Client: Which surface of the target does this nanobody cover?

Consultant: A patch of helices and adjoining loops, mixing hydrophobic and polar side chains, on a helix-turn-helix transcriptional regulator from Romboutsia. All structures and binding effects here are computed predictions, not laboratory measurements.

Client: Here are the sequences, numbered sequentially rather than by an antibody scheme.

Target: MNKTLEKETIGSRIKKTRIKQNITIRELCKLTEIEEVLLSTYESELMEPNVREIAKISIALNVTSDYILGRIDEETNYLRILNRYKGCSVK

Starting nanobody: EVQLVESGGGQVETGGSLRLSCQASGSLEGIKTDAWFRQRPGKEREFVATISEKNGLKTYGSSVKGRFTISRDNAKSTVYLQMNSLKPEDTAVYYCYAREGGKTSWGQGTQVTVSS

Predicted starting complex, target first:
Amino acid sequence: MNKTLEKETIGSRIKKTRIKQNITIRELCKLTEIEEVLLSTYESELMEPNVREIAKISIALNVTSDYILGRIDEETNYLRILNRYKGCSVK
Amino acid sequence: EVQLVESGGGQVETGGSLRLSCQASGSLEGIKTDAWFRQRPGKEREFVATISEKNGLKTYGSSVKGRFTISRDNAKSTVYLQMNSLKPEDTAVYYCYAREGGKTSWGQGTQVTVSS
């Protein structure tokens, strides 16, 4: 019965997560090295971030890429665990 | 490395049309995003239009939707912005934007001036 989770998008999840963590667009720009105008454009759903940008944003916001992509609804900081295994699936 | 060169800017009366071009040089195989942004006098740079590298879907800013059309000619390595029904508030420096791998590239900008 989660009426507030309907129709969440990549952009809305980025914005929601950023605001919950009290991070400004400017701070997210510094953490991700993605320009402010592009981050604003992504949060407004006018352009989609690419895979590299989603990864950078997920790391900066301490959430999984699966959450940002809408594959799961649970916010989690599994990102630190994924960073230990990055680059190789056999790990 | 991709270098972006805009052209087609100029002065036009209200209601007129202009076609902007953005030609990419260097290797073209890595360019996946083509977009236009603009900076109006005293304002921050803002989104105008993009054409999706995945499926060709075109997206426009609300103030230009229905009046501007973005297109891409891969054979000429050129992205176009057709601007119709121009208004004084469209006066700005227009910049093309592309991504190549993890890097971004901006053009130098072309001035569009729409007179009353």

How do they meet?

Consultant: The binder's Phe37, Phe47, Thr50 and Thr59 together cover target Val37, Thr41, Leu46 and Met47, while its Trp106 meets target Glu35 and Val37. In the binder's CDR3 loop, Tyr97 rests on target Leu38, and Arg99 reaches target Tyr42 and Glu53.

Client: Rank binder Arg99→Gln/Gly101→Pro against the start: which binds more strongly?

Consultant: The variant is predicted to be stronger and becomes the parent, the design that subsequent substitutions build on. Gln99 trades a salt bridge with target Glu53 for a hydrogen bond, keeps the bond to Tyr42, and adds contacts with the target's Glu48 backbone and Asn50. The binder's backbone at 100 and 101 also gains hydrogen bonds. Proline may steady the loop, but neither substitution can be credited alone.

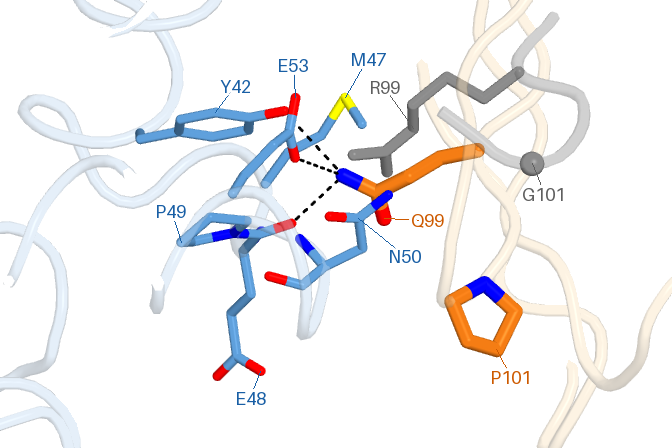
Arg99→Gln/Gly101→Pro near target Tyr42, Asn50 and Glu53, with old side chains gray, new ones orange and target residues blue. These views use one predicted model apiece and draw its polar contacts as dashes; the text goes by what most predictions agree on, which may be fewer bonds.

Client: Is Thr50→Asn/Tyr97→Thr/Pro101→Phe going to bind worse?

Consultant: Yes, it is predicted to, so the parent stays. Binder Asn50 still touches target Met47, but the short Thr97 loses target Leu38 and Met47. Phe101 lacks proline's backbone bonds, and binder Gln99 loses much of its network. A few new contacts elsewhere apparently cannot compensate.

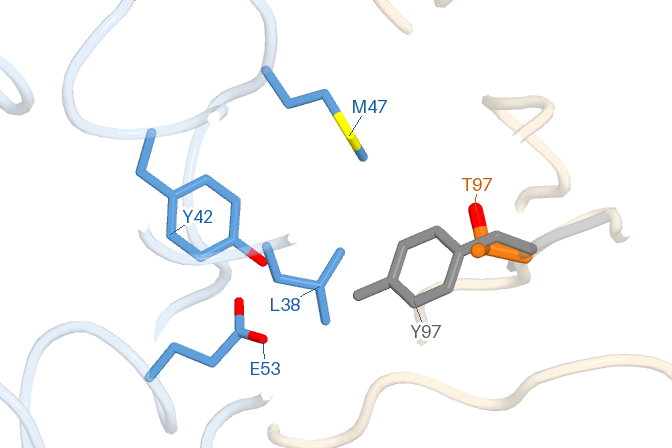
Tyr97→Thr near target Leu38, Tyr42 and Met47.

Client: Would Thr59→Val/Gln99→Trp outcompete the parent?

Consultant: No, it is expected to lose badly, and it has no reliable placement on the target. In the parent, Thr59 touches target Leu46 and Gln99 makes several hydrogen bonds. Bulky tryptophan may not fit that polar site, though valine could contribute.

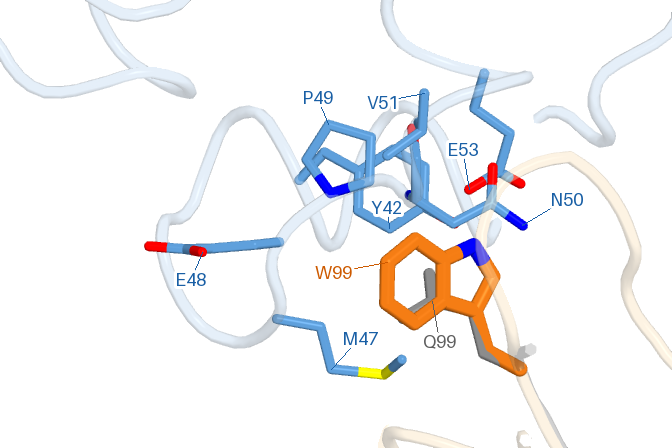
Gln99→Trp laid onto the parent's pose, near target Tyr42, Glu48 and Glu53.

Client: Which binds more strongly, Gly102→Phe or the parent?

Consultant: The variant, by prediction, and it becomes the parent. Glycine only grazes target Asn50 and Arg52, whereas phenylalanine lies against target Val51, although binder Pro101 loses its backbone bond to target Asn50. Replacing a flexible glycine may help by restricting the loop.

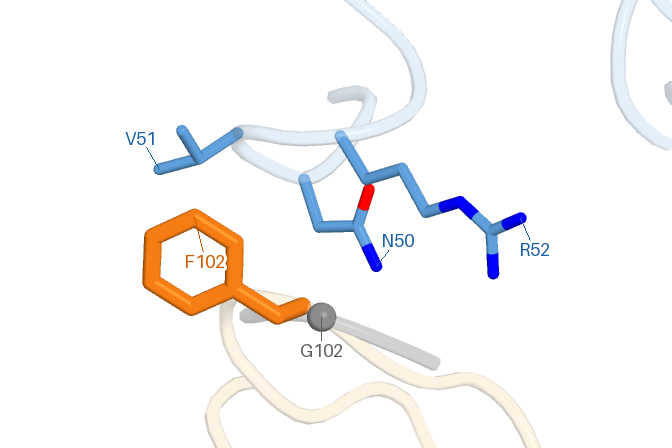
Gly102→Phe near target Asn50, Val51 and Arg52.

Client: Does Phe102→Thr weaken binding?

Consultant: No, predicted binding is about equal, and Phe102 stays. Threonine gives up target Val51 and only brushes Asn50 and Arg52. This suggests that the previous gain owes more to replacing glycine than to the aromatic ring.

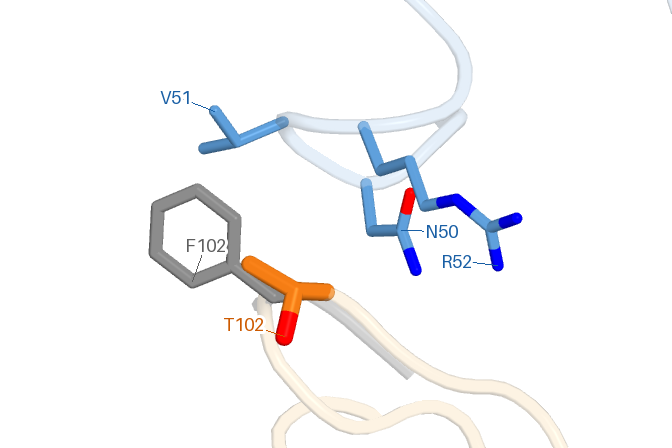
Phe102→Thr near target Asn50, Val51 and Arg52.

Client: Could Thr50→Asp/Thr104→Val beat the parent to the target?

Consultant: No, it is predicted to fall far behind, with no trustworthy bound structure. The parent's Thr50 sits against target Met47, while its Thr104 is peripheral. Burying a charged aspartate beside methionine is a plausible cost, though this step does not isolate it.

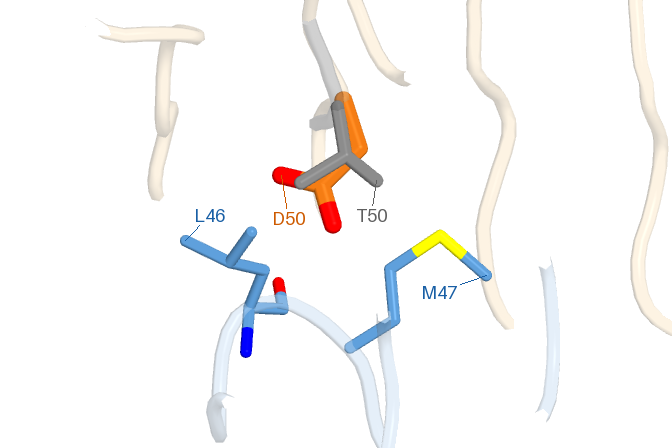
Thr50→Asp laid onto the parent's pose, near target Leu46 and Met47.

Client: How does Thr33→Leu/Tyr97→Phe rank against the parent?

Consultant: They look equivalent in the model, so neither substitution is kept. Leu33 touches target Met47 as threonine does, and Phe97 preserves the packing against target Leu38 and Met47. The ring seems to suffice without its hydroxyl.

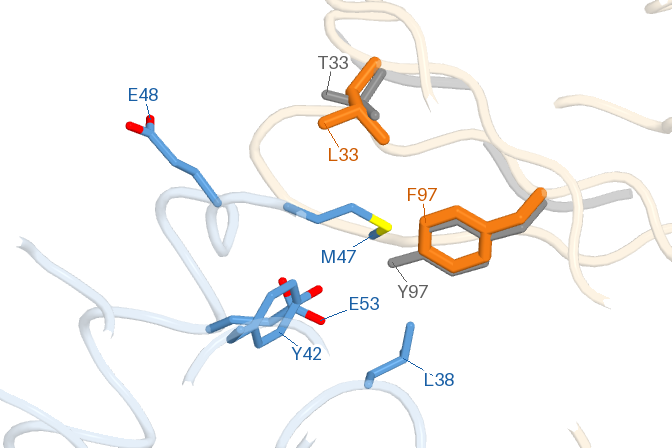
Thr33→Leu/Tyr97→Phe near target Leu38 and Met47.

Client: Will Ala35→Asn/Phe102→Trp bind worse?

Consultant: No, about equally by prediction, and the parent stands. Asn35 presses closer to target Met47, but binder Phe47 and Thr50 lose that contact, and Trp102 leaves target Val51. Gains elsewhere, including a salt bridge from binder Glu44 to target Arg26, may offset the losses.

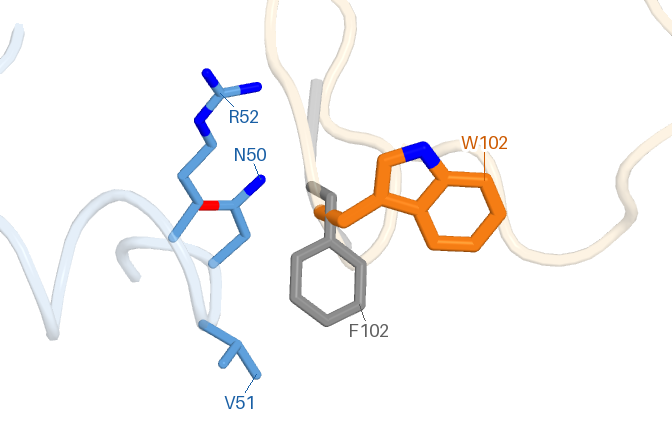
Phe102→Trp near target Asn50, Val51 and Arg52.

Client: Would Thr59→Arg/Glu100→Ser/Thr104→Leu outcompete the parent?

Consultant: Plausibly not; they are modelled as evenly matched, so nothing is carried forward. Arg59 still leans on target Leu46, and Leu104 remains marginal. Ser100 keeps the bond to target Asn50, which uses the binder's backbone and so needs no particular side chain.

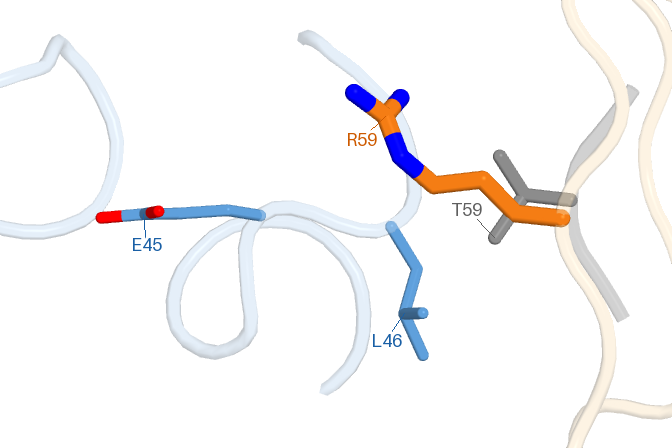
Thr59→Arg near target Glu45 and Leu46.

Client: Rank Leu28→Thr/Lys32→Arg/Ser52→Lys against the parent.

Consultant: The variant is predicted to bind more strongly and becomes the parent. Binder positions 28 and 32 have no lasting target contact before or after. Lys52 newly skims target Glu48, and binder Ala35 settles against target Met47. Charge attraction may help, but these contacts do not clearly explain the gain.

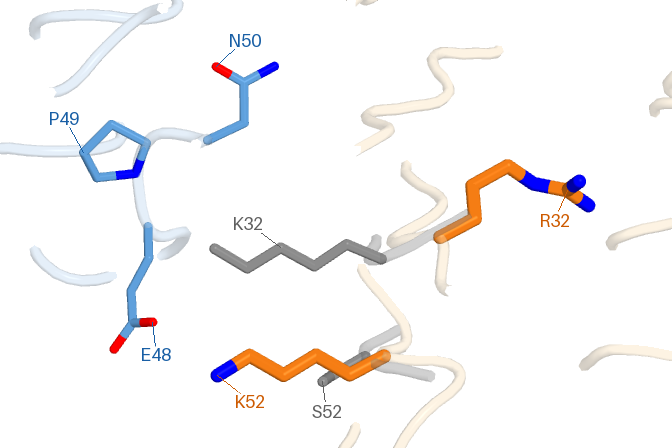
Ser52→Lys/Lys32→Arg with target Glu48, Pro49 and Asn50.

Client: Is Glu100→Gly/Thr104→Ser going to bind worse?

Consultant: No, computed binding is similar, and the parent is retained. Even glycine at 100 keeps the backbone bond to target Asn50, and Ser104 gives up only glancing contacts.

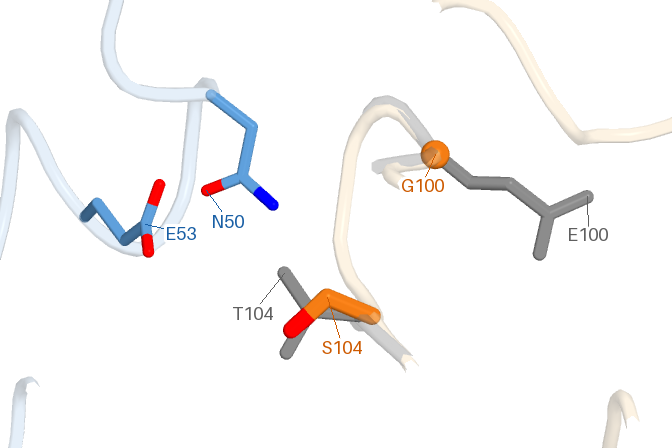
Glu100→Gly/Thr104→Ser near target Asn50 and Glu53.

Client: Would Gln99→His/Pro101→Ser win against the parent?

Consultant: No, it is predicted to lose by a wide margin, which the contacts do not explain. His99 keeps glutamine's hydrogen-bond partners and adds contacts, while Ser101 preserves the backbone bond that proline now makes with target Val51. Binder Thr59 does lose target Leu46. A strained histidine or a looser loop is possible, but unproven.

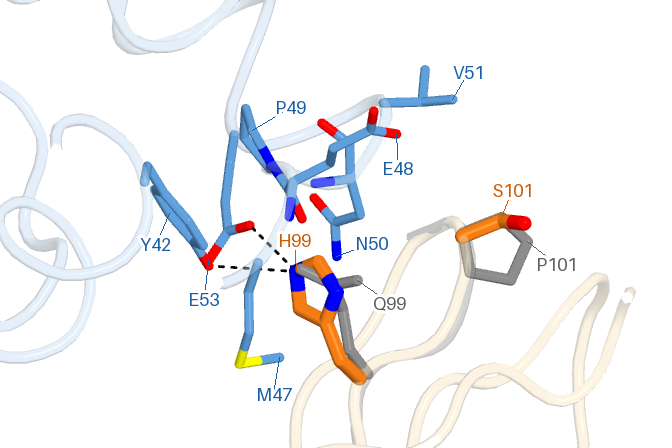
Gln99→His/Pro101→Ser near target Tyr42, Val51 and Glu53.

Client: Which is stronger, Thr33→Asn or the parent?

Consultant: Neither, by prediction, so threonine stays. Both side chains scarcely reach target Met47, probably leaving little to gain or lose.

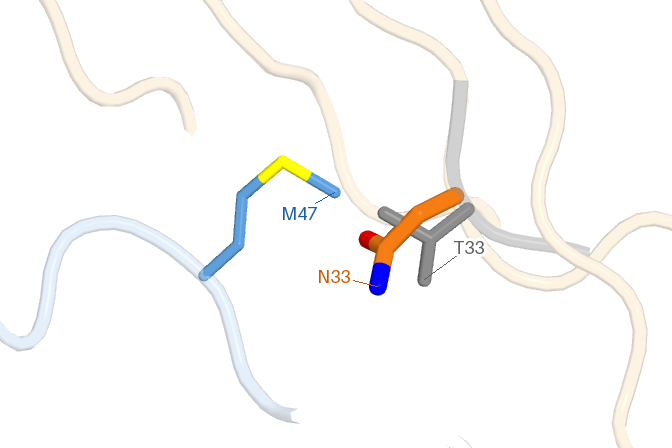
Thr33→Asn near target Met47.

Client: Does Thr33→Asn/Lys103→Ser bind worse?

Consultant: No, it is expected to bind about as well, and the parent is unchanged. Asn33 loses a faint contact with target Met47. Ser103 turns a light touch on target Asn50 into a backbone hydrogen bond, without evident benefit.

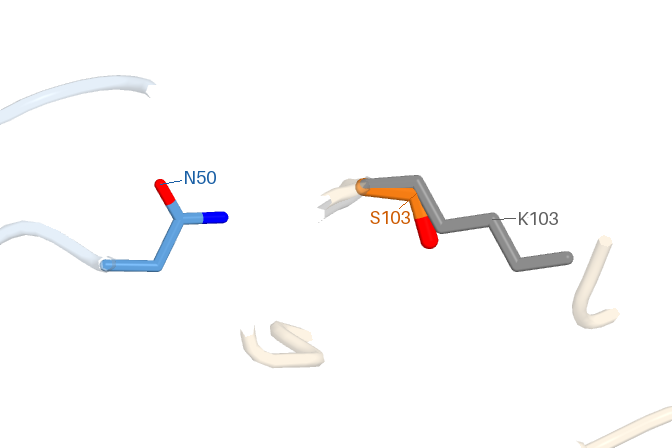
Lys103→Ser near target Asn50.

Client: Would Glu29→Ser/Lys103→Ser outcompete the parent?

Consultant: Plausibly not; the prediction is a tie, and the parent stays. Ser103 makes the same backbone bond to target Asn50, while binder position 29 has no stable target contact in either form.

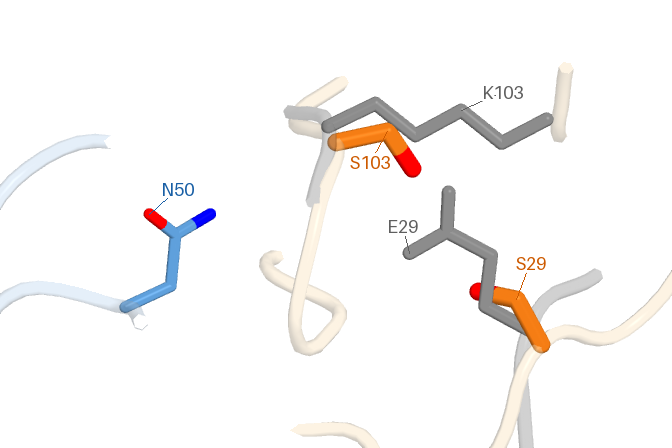
Glu29→Ser/Lys103→Ser with target Asn50.

Client: Where does Lys52→Arg/Phe102→Leu rank?

Consultant: Level with the parent in predicted binding, so it is not adopted. Arg52 turns a faint contact with target Glu48 into a salt bridge. Leu102 still covers target Val51 but loses the backbone bond that Phe102 now makes to target Arg52. These changes may cancel, or both may be minor.

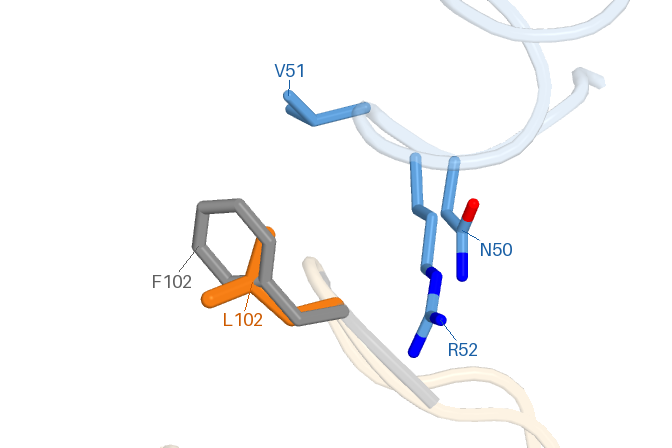
Phe102→Leu near target Asn50, Val51 and Arg52.

Client: Is Ala35→Leu/Glu100→Phe/Phe102→Tyr going to bind worse?

Consultant: Yes, far worse by prediction, so the parent holds. The new residues still contact target Met47, Asn50 and Val51 respectively. However, binder Phe37 and Phe47 both lose target Met47, and Phe47 also loses target Thr41. The larger Leu35 may wedge these rings away, although the other substitutions could share the blame.

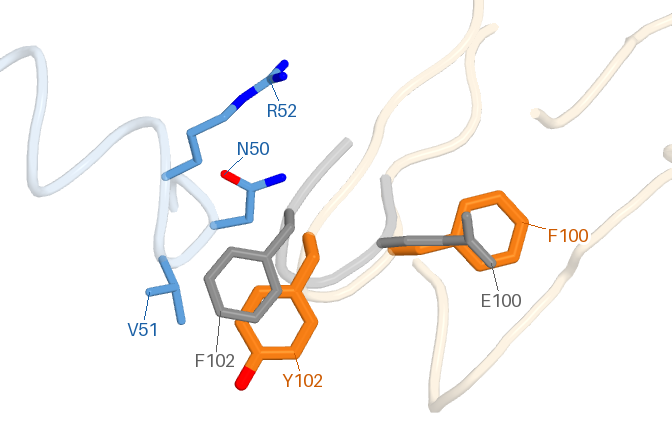
Glu100→Phe/Phe102→Tyr near target Asn50, Val51 and Arg52.

Client: Which design is best overall?

Consultant: The one carrying Leu28→Thr/Lys32→Arg/Ser52→Lys/Arg99→Gln/Gly101→Pro/Gly102→Phe. It is predicted to bind far better than the start, with a confidently modelled interface.

Its sequence: EVQLVESGGGQVETGGSLRLSCQASGSTEGIRTDAWFRQRPGKEREFVATIKEKNGLKTYGSSVKGRFTISRDNAKSTVYLQMNSLKPEDTAVYYCYAQEPFKTSWGQGTQVTVSS

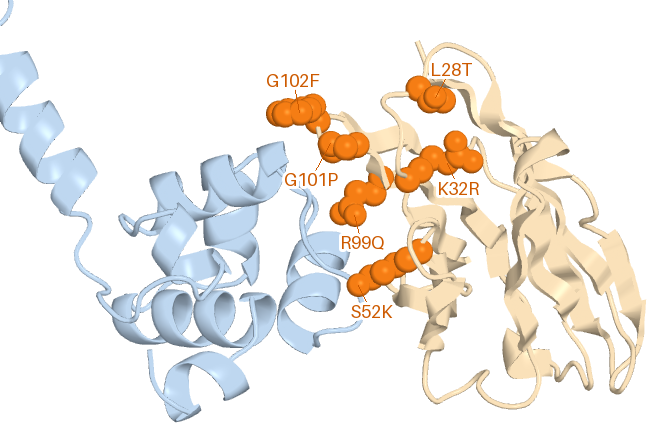
The final complex, target pale blue and binder pale orange, with side chains that differ from the start as orange spheres.

Client: What does this target want from a binder?

Consultant: The predictions favor an aromatic face of binder Phe37, Phe47, Trp106 and Tyr or Phe at 97 over target Val37, Leu38, Leu46 and Met47, with compact, uncharged residues at binder 35 and 50. They also favor binder Gln99 bonding to the target's Tyr42, Glu53 and Glu48 backbone. Beyond it, binder Pro101 and a residue larger than glycine at 102 suit a loop whose backbone runs along target Asn50 to Arg52.

Binder positions 33, 59, 100, 103 and 104 tolerate some variety. The predictions argue against Leu35, Asp50, Thr97, a ring at 99 or replacing Pro101 in the binder, though each of those warnings comes from combined substitutions.